Reading the interface of a minibinder for a calponin-homology domain protein

The target is a calponin-homology (CH) domain-containing protein from Clupeocephala: MCVCVVVCLCVGPAMDWRSVQGVPRLRPIAGIKRKASPAVTSAPICPPSATAPSTKNVKQMLLDWCRAKTEPYEGVDIHNFSSSWKDGIAFCALVHRFFPDAFEYSILNPNKPRDNFQLAFSTAERLAGCPPLLDADDLIQMDEPDWKCVYTYIQEFYRCLVEKGLVKTKKQP

The starting binder has 76 residues: NSLKSIRRVLKNALRVLGRRFFGGDIDLEELEEEEDEEELSEEEREARRRMYEAIMDMVIDIMDEYLIKLFFNNNQ

Folding the sequences together gives this model.
């Protein structure tokens, strides 16, 4: 557990924690990122993304994944991690794509965002084990969802699907 | 701003981070929700918001590193 990281952040801003105990580097968590970074190879072309996964494009790759999975769904046009998710239909479409028997997509109402959020989050928790990081009541009070909050949730949803074997790894010769 | 909403997401994200990537729960005592955030001054609310956003940025950086590995293994 990274108690030092949490304590440093709770004590003060980034400039303060830099002079505080246990952080001799510029960014305490960055050491993990540098040492654990994936092997970056000069591979030519990748599928829907033009480049291999990296910190520079991973957000766009996850966004593209959301778009690809929800492409068959009417009423959904995902182009960001904020306003595209405002009515909850995008969450429902994404969840339904992996659990089509969980609920009827065609009867969802974009004018009932709270119901849509609750349906998507409860279904994802029940069937994918995805923790409900977002609260439907919080989301309906916003002009649009915070992109960091949505992005964090979708990352966790993706990880839960991989863990359940619902997102395919590739092929072998 | 809803400090309550941001804090809730952050606490949940840190819980996930601890279990998935650090072998246990992160101590969240110093991020406990304050029932009466309305009593904070505007300066205190803004400072608290900046702190939560900074922690969230660090959480996202960590989660991005693991997501990259996951994409590489599943989209290769």
């Amino acid at each position: 557990m990274c108690v030092c990281v949490v304590v440093c952040l709770c004590v003060g801003p980034a400039m303060d924690w830099r002079s505080v105990q246990g952080v001799p580097r510029l960014r305490p968590i960055a050491g993990i990122k540098r040492k654990a970074s994936p092997a970056v190879t000069s591979a030519p072309i990748c599928p829907p993304s033009a480049t291999a996964p990296s910190t520079k494009n991973v957000k766009q790759m996850l966004l593209d994944w959301c778009r690809a999975k929800t492409e068959p769904y009417e009423g959904v046009d995902i182009h960001n991690f904020s306003s595209s998710w405002k009515d909850g239909i995008a969450f429902c479409a994404l969840v339904h794509r992996f659990f089509p028997d969980a609920f009827e997509y065609s009867i969802l109402n974009p004018n009932k965002p709270r119901d849509n959020f609750q349906l998507a989050f409860s279904t994802a928790e029940r069937l994918a084990g995805c923790p409900p990081l977002l609260d439907a009541d919080d989301l309906i009070q916003m002009d649009e969802p915070d992109w960091k909050c949505v992005y964090t949730y979708i990352q966790e949803f993706y990880r839960c699907l991989v863990e359940k074997g619902l997102v395919k790894t590739k092929k072998q010769p | 701003n809803s400090l309550k909403s941001i804090r809730r997401v952050l606490k949940n994200a840190l819980r996930v981070l601890g279990r998935r990537f650090f072998g246990g729960d992160i101590d969240l005592e110093e991020l406990e929700e304050e029932e009466d955030e309305e009593e904070l001054s505007e300066e205190e609310r803004e400072a608290r918001r900046r702190m939560y956003e900074a922690i969230m940025d660090m959480v996202i950086d960590i989660m991005d590193e693991y997501l990259i590995k996951l994409f590489f293994n599943n989209n290769q």

Two binder helices cover the site. The first sets V9, N12 and V16 against target L133, L134, C149 and E156, flanked by R8 and R20, which pair with target acids. The second runs from M56 to F71, across target K148, Y151, Q155, V58 and Y158. Nothing here is measured: all structures and effects on binding are model predictions.

The first candidate, M51L, is predicted to preserve affinity. Neither side chain at this second-helix position touches the target steadily, which probably explains the tie despite a shift in pose. The starting design remains the current lead.

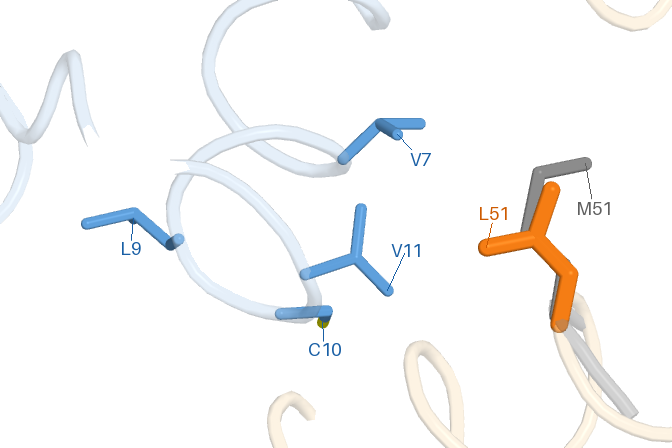
M51L near target V7, L9, C10 and V11, with the old side chain gray, the new one orange and target residues blue. The close-ups each come from a single predicted structure, whose polar contacts are dashed; some don't hold up in repeat predictions, and the text doesn't count them.

With L67P, the binder is predicted to bind less avidly. Leucine packs against target V58, L62, Q155 and Y158, whereas proline makes no lasting contact. Proline also lacks the amide hydrogen needed for helical bonding, so the change likely both empties a hydrophobic patch and distorts the second helix.

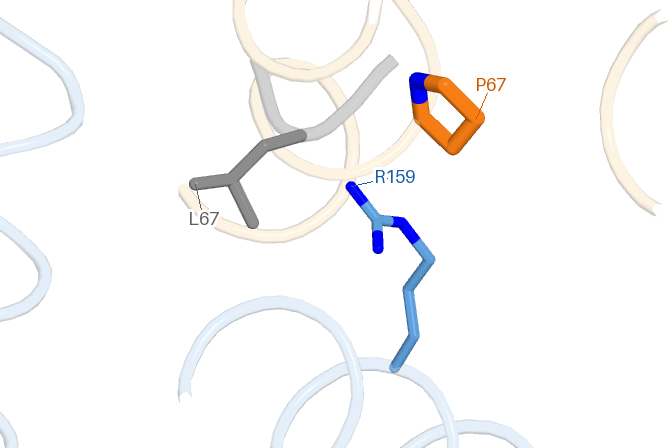
L67P with target R159, the old binder overlaid on the new pose.

Per the model, R20L moves binding neither up nor down. The first helix loses this arginine's salt bridges to target E156 and E163, but also its like-charge encounter with target R159, against which leucine still packs. The binder's R19 takes up E156, perhaps compensating, though it too sits near R159. The lead is unchanged.

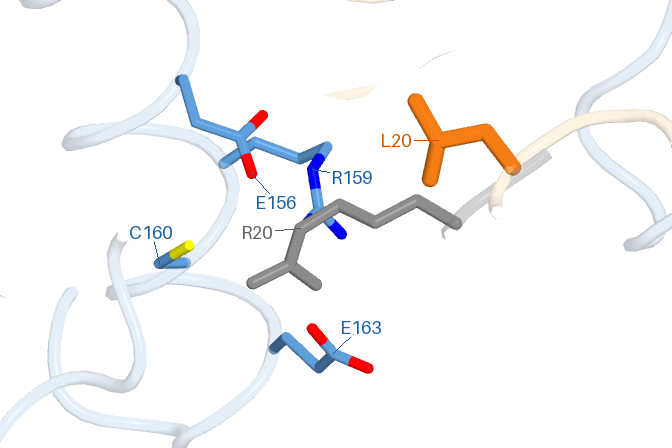
R20L among target E156, R159, C160 and E163.

For I60T, predicted binding is much lower. Isoleucine, on the second helix, lies against target K148 and Y151; threonine keeps only Y151. A lysine's long carbon stem offers a greasy surface, and the smaller, more polar threonine apparently cannot cover it.

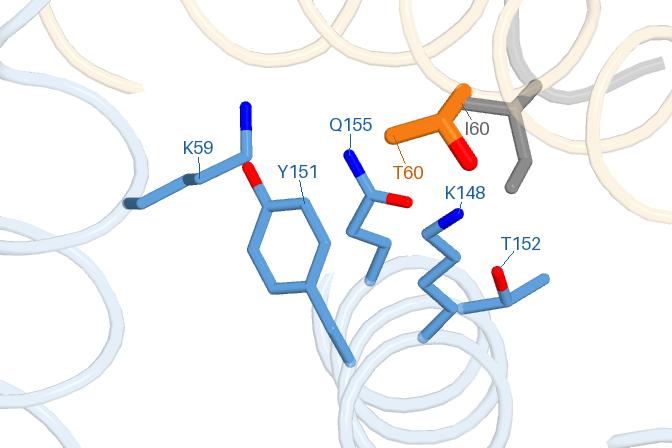
I60T with target K59, K148, Y151, T152 and Q155.

I'd call D64E neutral for predicted binding. The longer acid still packs on target V58 and Y151 and hydrogen-bonds to Y151, while its bond to Q155 now involves backbone. The salt bridge to target K59 disappears, which suggests that this pairing matters little. The lead keeps aspartate.

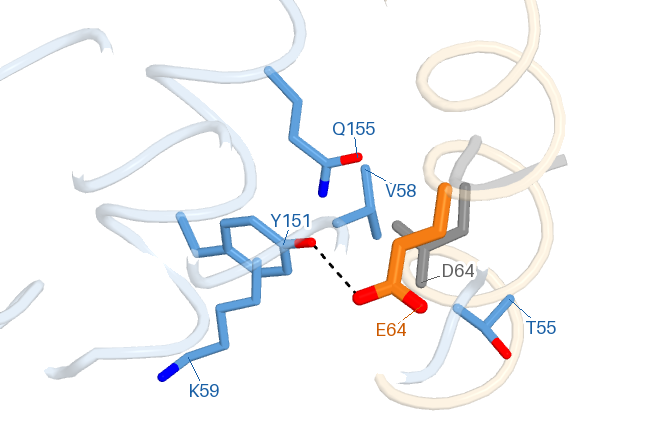
D64E with target T55, V58, K59, Y151 and Q155.

Basically, E65D pushes predicted binding nowhere and is not kept. Although next to D64 on the second helix, this position has no stable target contact with either acid. The bridge from binder D64 to target K59 again goes without evident cost.

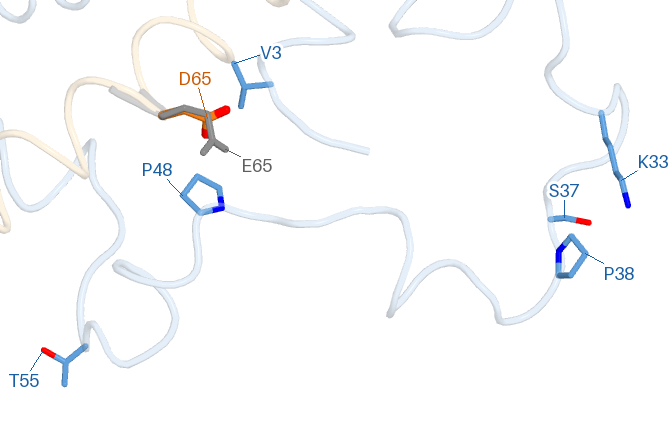
E65D with target V3, K33, S37, P38, P48 and T55.

Candidate E65M/N75E is predicted to leave affinity intact. Both original residues are free of steady contacts. Methionine now grazes target C10, and glutamate, in the binder's tail, rests against target K170 without a salt bridge. These contacts seem too peripheral to matter, and the lead stands.

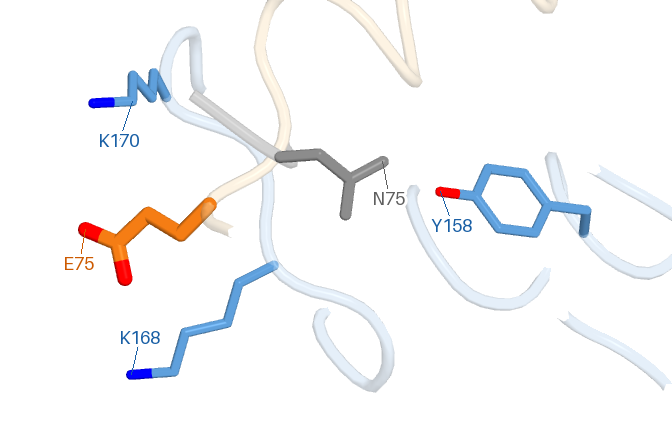
N75E near target Y158, K168 and K170.

With I60E, the binder is expected to bind far less avidly. Glutamate keeps Y151 and gains a salt bridge to target K59, but loses K148, and binder M56 and M63 lose packing too. As with threonine, the likely problem is a polar group where hydrophobic bulk fits, and the new charge pair does not make up for it.

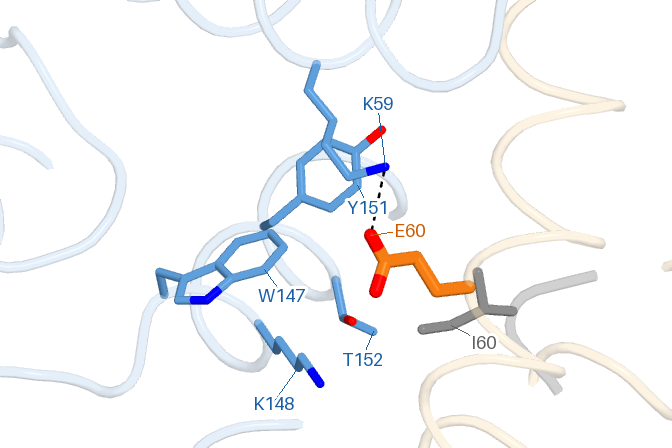
I60E with target K59, W147, K148, Y151 and T152.

Per the model, N12R/F71V moves binding upward. On the first helix, arginine keeps asparagine's packing on target L133 and forms a salt bridge with target D135, which binder R8 gives up. On the second, valine retains target M61 and Y158 but loses phenylalanine's reach to V58 and L62. Binder V16 also gains target P131 and L133. A better-seated first helix is plausible, but neither change can be credited alone. Both enter the current lead.

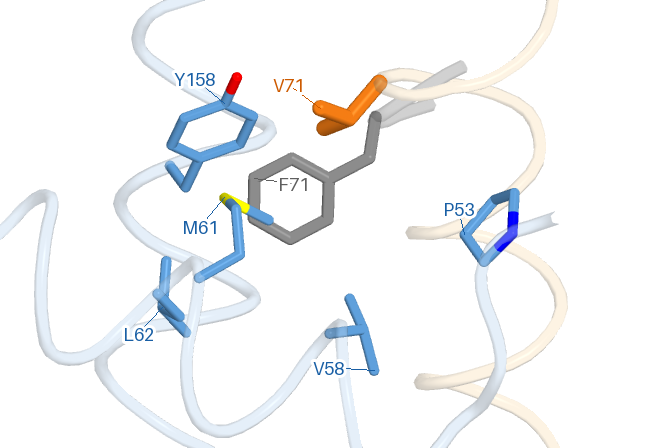
F71V with target P53, V58, M61, L62 and Y158.

For F22L, predicted binding is steady. This position in the binder's loop goes from no regular contact to touching target L9. That lies outside the main site and seems to add little, so the lead keeps phenylalanine.

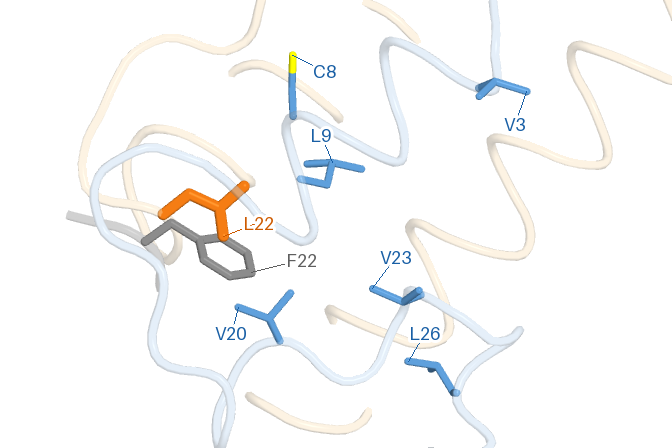
F22L with target V3, C8, L9, V20, V23 and L26.

I'd call M56L a predicted winner. Both side chains pack on target K148 from the second helix, so the contacts do not explain the gain, though the less flexible leucine may settle there more readily. As the pose adjusts, binder R8 regains packing on target D135 and R12 loses its salt bridge there. The current lead is now N12R/M56L/F71V.

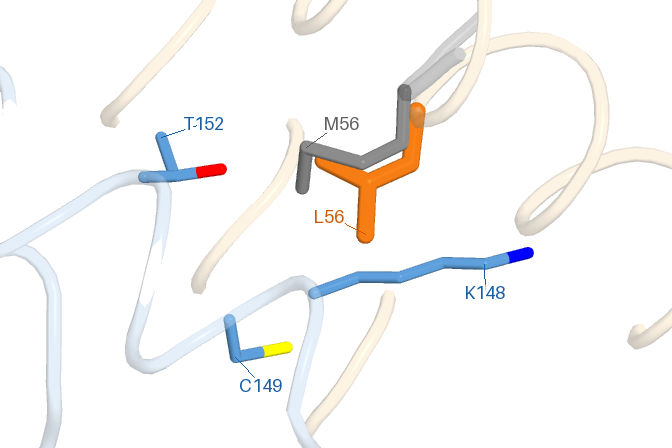
M56L with target K148, C149 and T152.

Basically, F21E/L70F leaves computed binding where it is. Glutamate at the end of the first helix gives up phenylalanine's packing on target R159. At position 70, the new ring keeps target V162 and trades Y158 and R159 for T169. This edge of the site appears accommodating, although opposing effects could cancel. Neither change is carried forward.

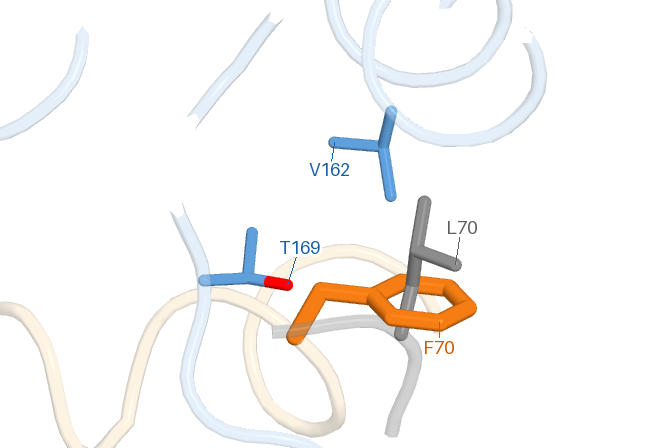
L70F with target V162 and T169, the old binder overlaid on the new pose.

Candidate D57L/D64E is forecast to preserve affinity. Leucine swaps a salt bridge with target K148 for packing on W147 and K148, while binder E53 steps in to pair with the lysine, possibly offsetting the loss. Glutamate at 64 still hydrogen-bonds to target Y151 and Q155. The lead stays as it is.

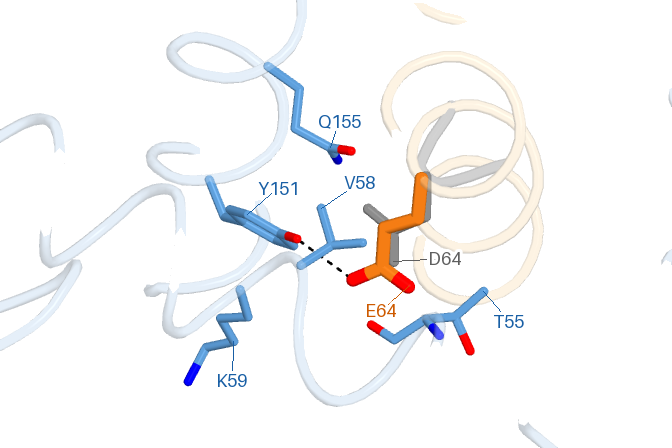
D64E with target T55, V58, K59, Y151 and Q155, the old binder overlaid on the new pose.

With R12V/F72V, the binder is expected to hold the target less tightly. In the lead, R12 hydrogen-bonds to the backbone of target P132. Valine packs on target P131 and L133, but its side chain cannot make that bond. Position 72, late in the second helix, touches target P53 either way. The lost bond is a reasonable suspect, but the smaller side chain at 72 could also contribute.

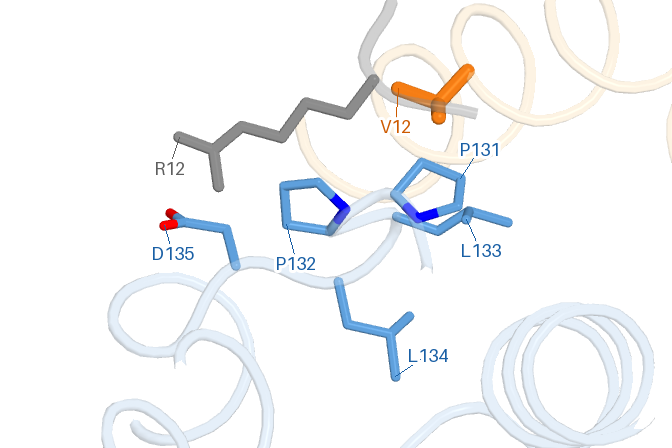
R12V beside target P131, P132, L133, L134 and D135.

Per the model, D64E alone on this lead shifts binding in neither direction. Glutamate trades packing on target T55 for V58 and retains hydrogen bonds to Y151 and Q155, the latter involving backbone. Either acid seems able to serve these polar partners, and aspartate stays.

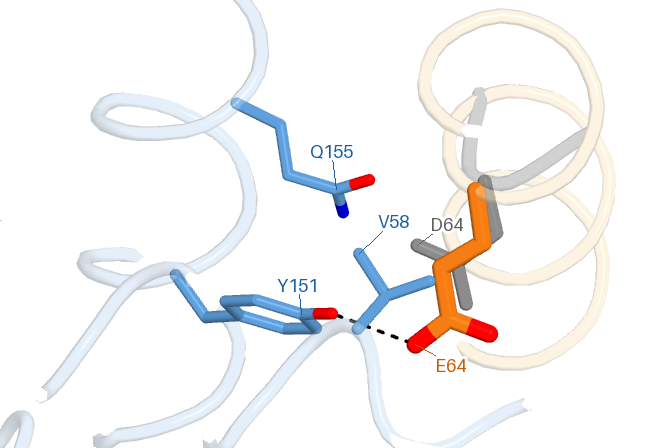
D64E with target V58, Y151 and Q155, the old binder overlaid on the new pose.

For E30F/F72I, expected binding is level with the lead. Loop position 30 makes no consistent contact before or after. At 72, isoleucine leaves target P53 for M61 and Y158, while binder V71 loses Y158. This looks like an exchange of hydrophobic contacts, and the pair is not adopted.

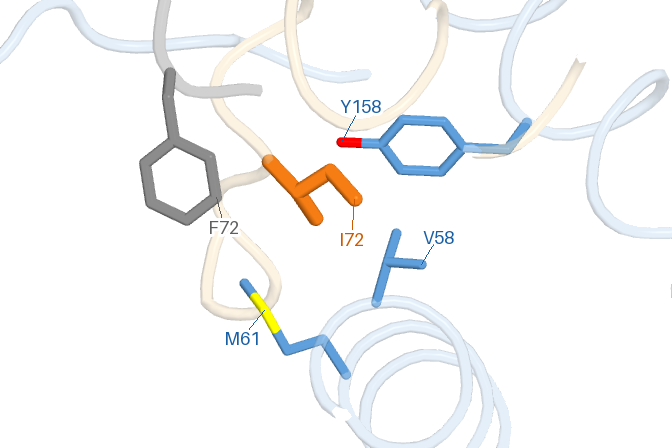
F72I with target V58, M61 and Y158, the old binder overlaid on the new pose.

I'd call R12Y/L14I a heavy loser for predicted binding. Tyrosine keeps target L133 but loses the bond to P132's backbone. Isoleucine just brushes target V6, where leucine has no steady contact. Both replacements of R12 thus lose the same bond, yet neither is tested alone, and here a bulky ring or a beta-branched residue could also unsettle the first helix.

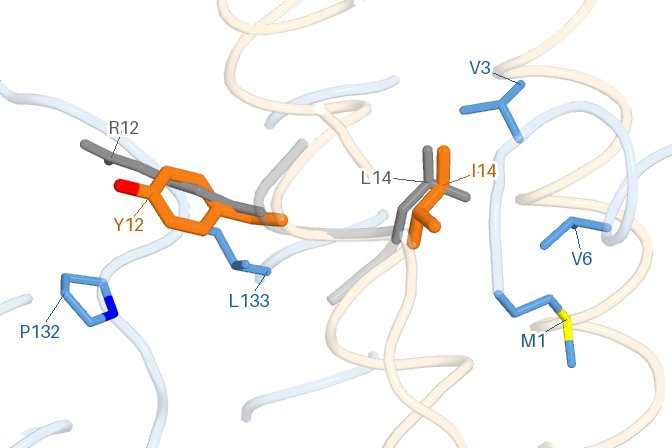
R12Y/L14I with target M1, V3, V6, P132 and L133.

The best design overall is N12R/M56L/F71V, predicted to bind far better than the start, with a confidently modelled interface: NSLKSIRRVLKRALRVLGRRFFGGDIDLEELEEEEDEEELSEEEREARRRMYEAILDMVIDIMDEYLIKLVFNNNQ

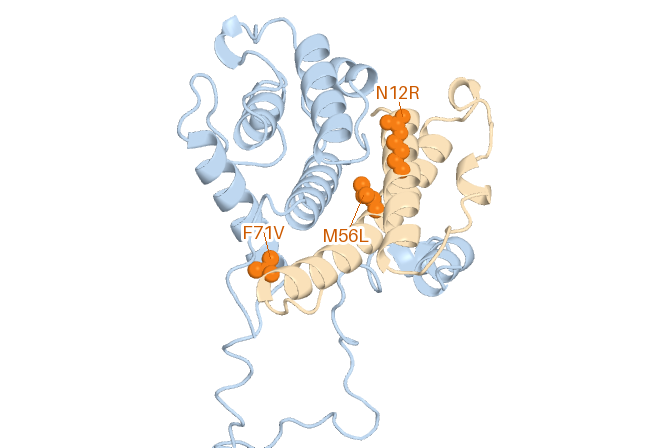
The final complex, with the target pale blue, the binder pale orange and side chains that differ from the start as orange spheres.

For this target, the predictions favor a hydrophobic stripe along an unbroken second helix: leucine at 56 against target K148, isoleucine at 60 against K148 and Y151, and leucine at 67 against V58, Q155 and Y158. Between them, position 64 takes either acid for hydrogen bonds to target Y151 and Q155. Positions 70 to 72 appear to accept varied hydrophobic side chains. On the first helix, arginine at 12, beside target P132 and L133, is favored, though the evidence comes only from paired changes.

The predictions argue against polar or charged replacements at 60, proline at 67 and, more tentatively, valine or tyrosine at 12. They offer little reward for adding contacts at the margins or preserving any one salt bridge; close packing on the target's central helical surface seems to count for more.